The target was a type II toxin-antitoxin system HicB family antitoxin from Thioalkalivibrio.

Target sequence: MRYMSYGVRLSRDEAGRYLVTCRDVPEALTDGESQEEALREMGDALRVALAGYVTEGRPIPTPSLTRDGETIVEVDVD

Starting antibody Fv, with heavy (HC) and light (LC) chains each numbered sequentially: VH: EVQLVESGGGLVQPGGSLRLSCAASGFDFNGPFQNWVRQAPGKGLEWVANINYSGDITYYVDSVRGRFTISRDNAKNSLYLQMNSLRAEDTAVYYCARERASSSGGRRFIFEYWGQGTLVTVSS VL: DIQMTQSPSTLSASVGDRVTITCRASQSIFFNVAWYQQKPRKAPKLLIYKADHLESGVPSRFSGSGSGTEFTLTISSLQPDDFATYYCQQSILPPVTFGGGTKVEIK

This is the structural model for those sequences.
Amino acid sequence: MRYMSYGVRLSRDEAGRYLVTCRDVPEALTDGESQEEALREMGDALRVALAGYVTEGRPIPTPSLTRDGETIVEVDVD
Amino acid sequence: EVQLVESGGGLVQPGGSLRLSCAASGFDFNGPFQNWVRQAPGKGLEWVANINYSGDITYYVDSVRGRFTISRDNAKNSLYLQMNSLRAEDTAVYYCARERASSSGGRRFIFEYWGQGTLVTVSS
Amino acid sequence: DIQMTQSPSTLSASVGDRVTITCRASQSIFFNVAWYQQKPRKAPKLLIYKADHLESGVPSRFSGSGSGTEFTLTISSLQPDDFATYYCQQSILPPVTFGGGTKVEIK
Repeated sequence: MRYMSYGVRLSRDEAGRYLVTCRDVPEALTDGESQEEALREMGDALRVALAGYVTEGRPIPTPSLTRDGETIVEVDVD
Repeated sequence: EVQLVESGGGLVQPGGSLRLSCAASGFDFNGPFQNWVRQAPGKGLEWVANINYSGDITYYVDSVRGRFTISRDNAKNSLYLQMNSLRAEDTAVYYCARERASSSGGRRFIFEYWGQGTLVTVSS
Repeated sequence: DIQMTQSPSTLSASVGDRVTITCRASQSIFFNVAWYQQKPRKAPKLLIYKADHLESGVPSRFSGSGSGTEFTLTISSLQPDDFATYYCQQSILPPVTFGGGTKVEIK
């Protein structure tokens, strides 16, 4: 089992919901009504996105060093 | 009552431009991403673009990237699609679609509310 | 991109029949599938989300199942109102993709 750790950014929108983005995997976009929900949804989005890279034979994006204000999400590849 | 009403469709020559509008009412303006979905006559559904509440995050299907621009005006509860460099393959009914607002655990890309659509015909 | 392959493309059935429509994703999407019904000249209507959650107001004869790559929509006893085209859709990543549709016709 291979694990990848990506820095994600949580931001609270004007509606009070949590938007989660990942600059290394920009197609992984999600939201939630709580931080915990939004991070769980981001984990699933990342797993599906990374599986797509593997299926297409493309290199999995290398996680960048975490920036100030980012949270780590660890996902398994496969 | 949630209502979505598209307008701005019509007949246009290849290379032309149109601006579609979607007026929304009866829903929480603090809502999720707004989307455009199209359907060519006699064909299936194709998602086109989305935009978040603040308008700074957008995504487009590859076939329209660089030609179409999604935008929103939250004060008017309105969604827009600026379509430039139109091609015959852009001929479709264009729907605006709103994601479920009340789903815990992911409401992404689950389209609960749809407008009635506006027809865009791109023909010589 | 995640491809959704829907089968059959056309299905003939009689009122009262059990109807099953299948949808295959090109990679695991867990339970992230939605199903829509569309009648001629009408917008799609959401039936099922997250593989097996019935949308409010949808008759209980509709059900969904599956996870990973294989998903089904079932109509337990087809009614006259159910003759329509049905679409599956992966609901996890842009670009959002739909199956090709299944037209359910009167036998």

All structures and binding outcomes below were computed; none was measured.

## Variant 1: HC R107S+R108G

HC Arg107 lay near the like-charged target Arg17, while HC Arg108 rested against target Leu29 and Thr30 and hydrogen-bonded to the Leu29 backbone. The double mutant was predicted to bind far worse, leaving the starting design as the incumbent. It could not be placed reliably on the target. At least one of these CDR-H3 arginines probably helped anchor the loop.

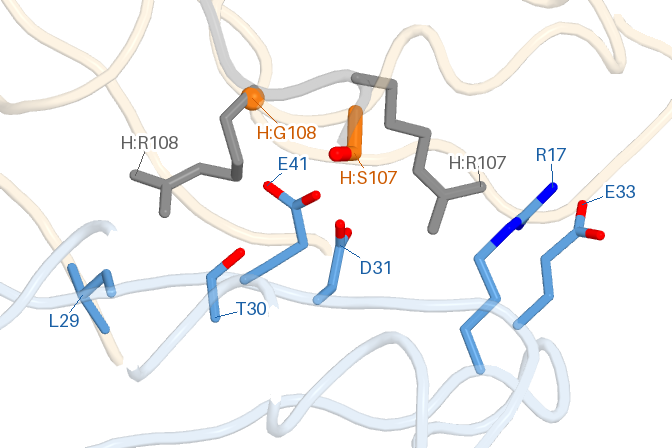
HC R107S+R108G overlaid on the starting pose, with old side chains in gray, new ones in orange and target residues, including Arg17, Leu29 and Thr30, in blue. Throughout, dashed lines are the polar contacts of just the one model drawn; the text follows the consensus of the predictions, so the two can differ.

## Variant 2: HC E99R

HC Glu99, in CDR-H3, had no stable target contact. Arginine was predicted to be neutral and was not kept. It formed a salt bridge with target Asp31, perhaps offset by repulsion from target Arg17 and loss of the bridge between LC Lys50 and target Glu41.

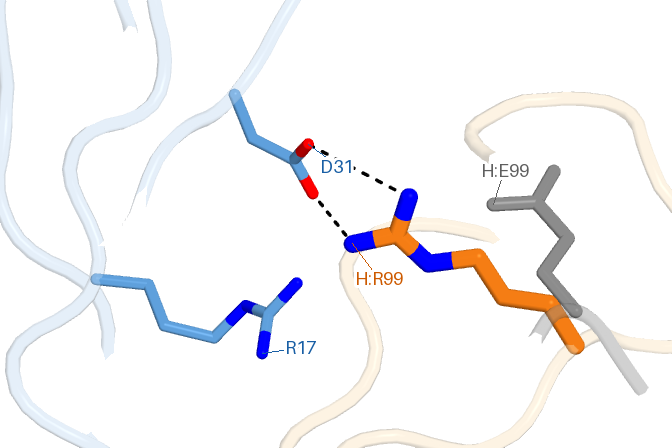
HC E99R with target Arg17 and Asp31.

## Variant 3: HC S103D

HC Ser103, also in CDR-H3, did not consistently engage the target. Computed binding went down with aspartate, which was discarded. It grazed target Glu33 and Glu37, suggesting repulsion between acids, and HC Tyr59 lost contact with target Glu27.

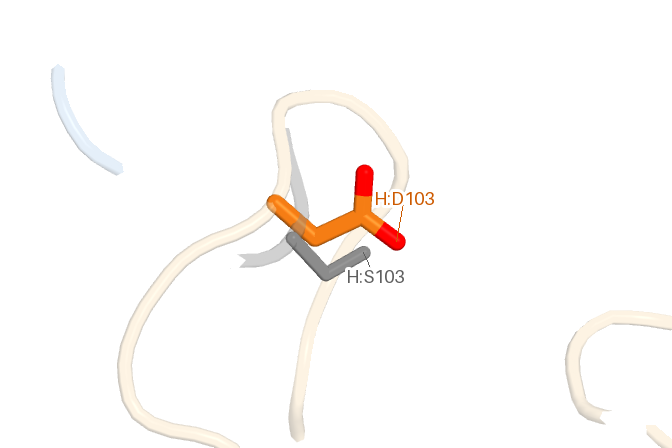
HC S103D, with no target residue near enough to draw.

## Variant 4: HC N30S + LC F30L

HC Asn30 touched target Ala15 and made a backbone hydrogen bond with Arg17; LC Phe30 lay against target Arg47 and Val48. The pair was predicted to be neutral, and the incumbent stayed. The serine had no lasting partner, while the leucine met target Asp44 and Val48. New contacts from HC Ser103 to target Glu33 and LC Leu93 to target Glu27 may have balanced the losses.

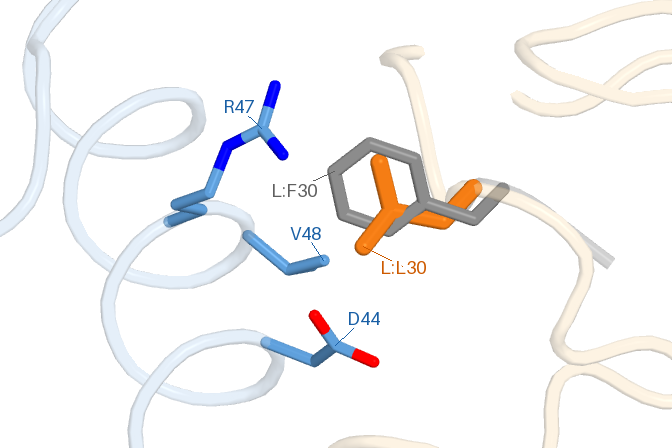
LC F30L with target Asp44, Arg47 and Val48.

## Variant 5: HC Y53H

HC Tyr53, in CDR-H2, leaned on target Glu14. Histidine left computed binding about unchanged and was not adopted. It only brushed target Asp13 and Leu19, while HC Ser103 and LC Leu93 gained the same contacts as in variant 4. The tyrosine appeared dispensable.

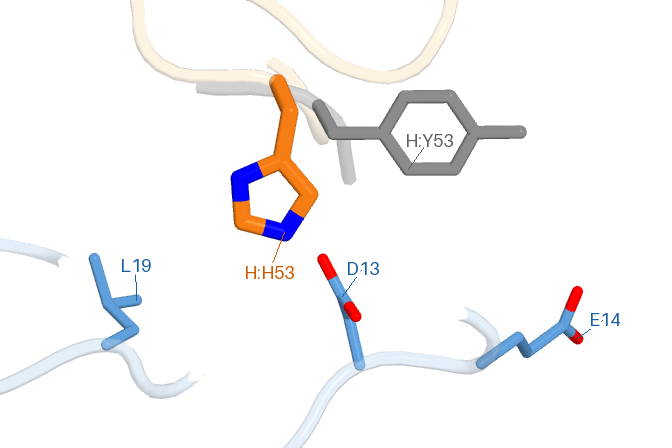
HC Y53H with target Asp13, Glu14 and Leu19.

## Variant 6: LC K50M

LC Lys50, in CDR-L2, formed a salt bridge with target Glu41. Methionine was predicted to be strongly deleterious and was rejected. It made no stable contact, although HC Tyr53 reached target Asp13 and HC Arg107 reached target Glu41. Removing a positive charge beside an acidic helix was the likely cost, though variant 2 had lost the bridge itself without a net penalty.

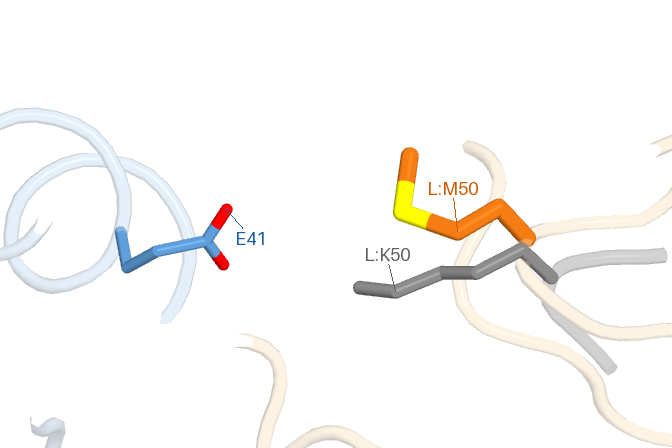
LC K50M with target Glu41.

## Variant 7: LC N32Y

LC Asn32, in CDR-L1, lacked a consistent target partner. The tyrosine variant was predicted to bind better and became the incumbent. Its ring lay against target Asp44, to which it also hydrogen-bonded, and LC Leu93 gained contact with target Glu27. The longer side chain apparently spanned a gap to the helix.

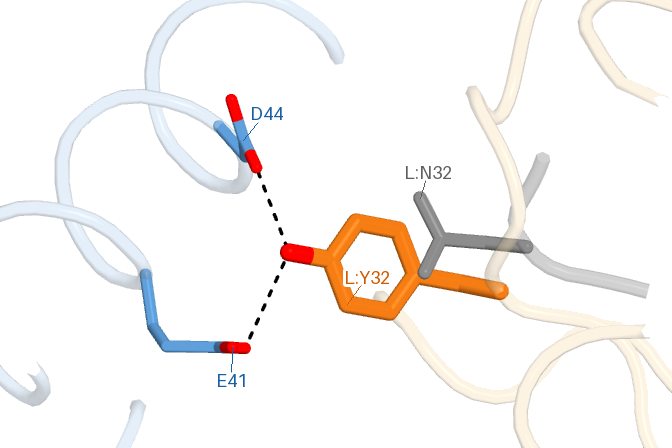
LC N32Y with target Glu41 and Asp44.

## Variant 8: HC R108W + LC F31L

In the incumbent, HC Arg108 packed against target Asp31 in a salt bridge, and LC Phe31 skimmed target Asp44. Computed binding went down, and neither mutation was kept. The tryptophan contacted target Leu29 and Thr30 and hydrogen-bonded to the Leu29 backbone; the new LC leucine had no stable partner. Losing the charge pair was a plausible cause, but the mutations were not tested separately.

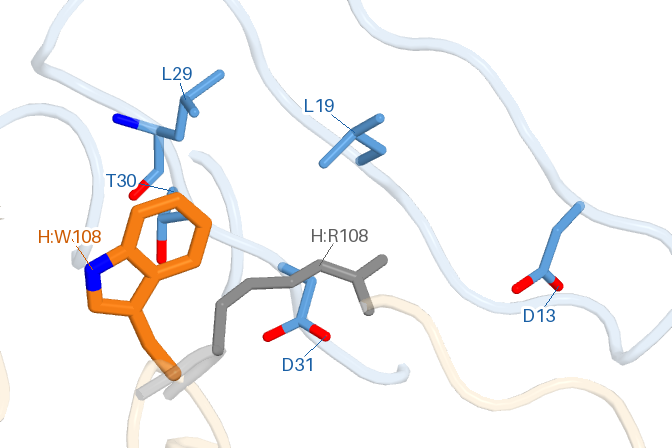
HC R108W with target residues including Leu29, Thr30 and Asp31.

## Variant 9: HC I57R

HC Ile57, in CDR-H2, sat against target Leu29. Arginine was predicted to be deleterious and was dropped. It met target Thr21 instead, and HC Glu99 came near the like-charged target Asp31. A long, charged side chain probably suited this hydrophobic spot less well.

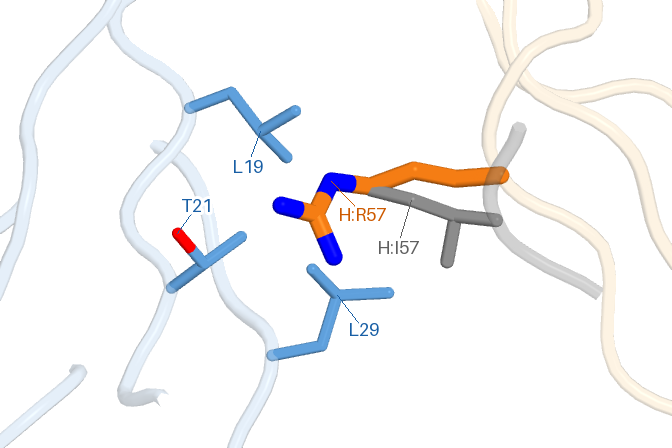
HC I57R with target Leu19, Thr21 and Leu29.

## Variant 10: LC P94L

LC Pro94, in CDR-L3, touched target Glu27. With leucine, computed binding went up, and the mutation was carried forward. Leucine contacted target Glu27 and Leu29 and made a backbone-to-backbone hydrogen bond with Glu27, while LC Leu93 reached target Ala28. Replacing proline freed a backbone NH, which may have enabled that bond.

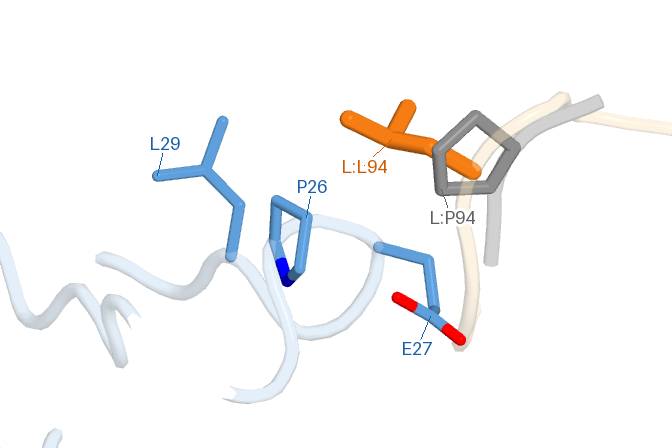
LC P94L with target Pro26, Glu27 and Leu29.

## Variant 11: HC E99R + LC I92V

HC Glu99 had no lasting contact, and LC Ile92 covered target Ala45 and Val48. This variant was predicted to bind worse, so the incumbent stood. Valine kept both partners, and arginine again paired with target Asp31 near Arg17. HC Arg108 switched from target Asp31 to Glu41, and CDR-H3 gained backbone hydrogen bonds to target Arg17 and Glu37, while LC Asp1 lost its bond to target Glu56. Either competition between the arginines or valine's smaller size could have been responsible.

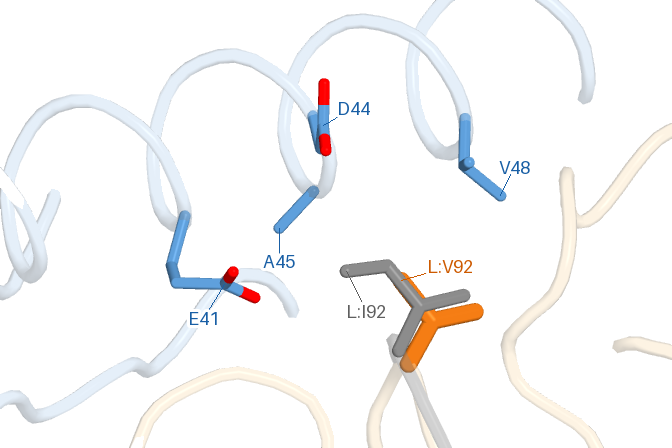
LC I92V with target Glu41, Asp44, Ala45 and Val48.

## Variant 12: LC Y32G

LC Tyr32 held target Asp44 through packing and a hydrogen bond. Computed binding went down sharply with glycine, which was rejected. Both interactions vanished, and LC Phe30 lost target Arg47, although LC Gln27 gained packing against target Val48. The tyrosine probably also steadied CDR-L1.

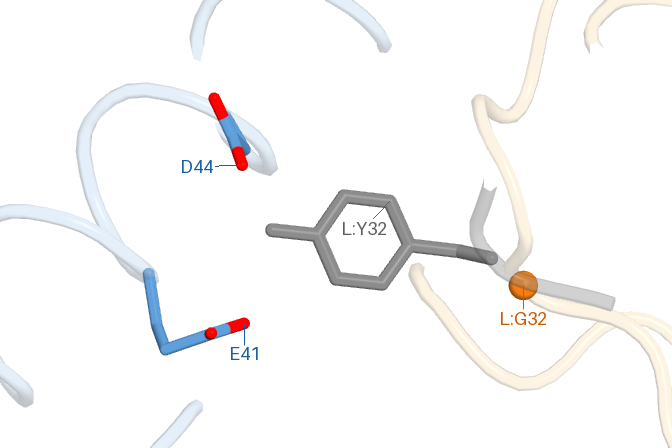
LC Y32G with target Glu41 and Asp44.

## Variant 13: HC Y53D + LC L94Q

HC Tyr53 touched target Glu14, while LC Leu94 contacted target Glu27 and Leu29 and bonded to the Glu27 backbone. Together the mutations were predicted to be beneficial, giving a new incumbent. Glutamine preserved leucine's interactions and added a hydrogen bond to the backbone of target Pro26. The aspartate sat near the like-charged target Asp13, and HC Arg107 gained a salt bridge with target Asp31. The added polar interactions may have outweighed that repulsion, but neither mutation could be credited alone.

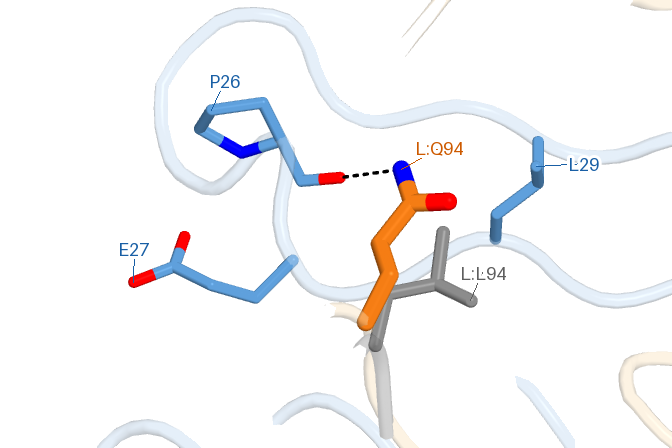
LC L94Q with target Pro26, Glu27 and Leu29.

## Variant 14: HC G105L + LC F30Y

HC Gly105 made a backbone hydrogen bond to target Arg17, and LC Phe30 lay across target Asp44, Arg47 and Val48. The variant was predicted to bind about equally well and was not retained. Leucine grazed target Arg17 and Glu37, tyrosine kept target Asp44 and Val48, and HC Ser104 lost its backbone bond to target Glu33. The contacts did not explain why these losses were tolerated.

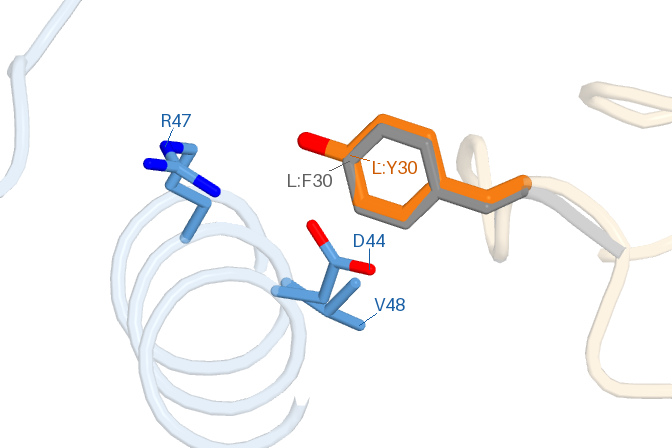
LC F30Y with target Asp44, Arg47 and Val48.

## Variant 15: LC Y32F

This mutation removed the hydroxyl of LC Tyr32, which lay against and hydrogen-bonded to target Asp44. It was predicted to be deleterious and was not kept. Phenylalanine only brushed target Glu41, LC Phe30 lost target Arg47, and LC Lys50 lost its salt bridge. The hydroxyl likely held the ring in place.

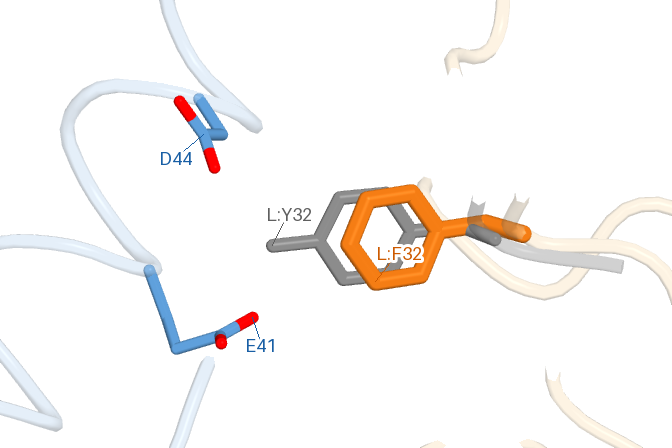
LC Y32F with target Glu41 and Asp44.

## Resulting design and target preferences

Variant 13 was the best overall, carrying HC Y53D + LC N32Y + LC P94Q, and was predicted to bind far better than the starting design.

Final sequence: VH: EVQLVESGGGLVQPGGSLRLSCAASGFDFNGPFQNWVRQAPGKGLEWVANINDSGDITYYVDSVRGRFTISRDNAKNSLYLQMNSLRAEDTAVYYCARERASSSGGRRFIFEYWGQGTLVTVSS VL: DIQMTQSPSTLSASVGDRVTITCRASQSIFFYVAWYQQKPRKAPKLLIYKADHLESGVPSRFSGSGSGTEFTLTISSLQPDDFATYYCQQSILQPVTFGGGTKVEIK

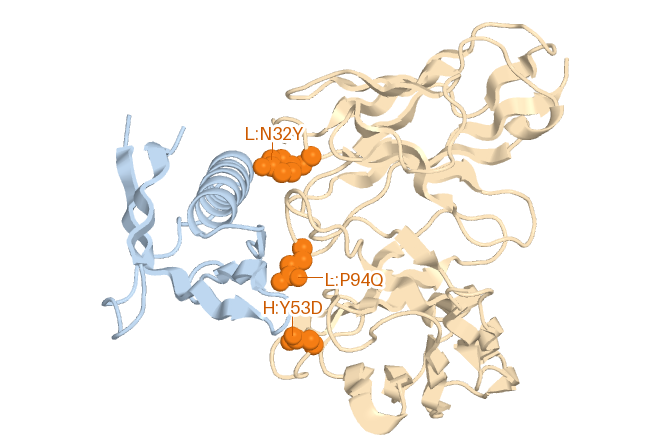
The final complex, with the target in pale blue, the binder in pale orange and side chains that differ from the start as orange spheres.

Along the target helix from Glu41 to Ala49, the predictions favored a positive charge at LC 50 and a hydrogen-bonding aromatic at LC 32, alongside the existing hydrophobic packing of LC Ile92 and Leu93. Against the target loop from Pro26 to Leu29, they favored leucine or glutamine over proline at LC 94, apparently for combining packing with backbone hydrogen bonding. Near target Asp31 they favored keeping the arginine pair at HC 107 and 108, although neither was mutated alone. HC 53 and LC 30 appeared more tolerant.

The predictions argued against an acid at HC 103, arginine in place of the hydrophobic HC Ile57, loss of the charge at LC 50, and removal of the hydroxyl or whole side chain of LC Tyr32.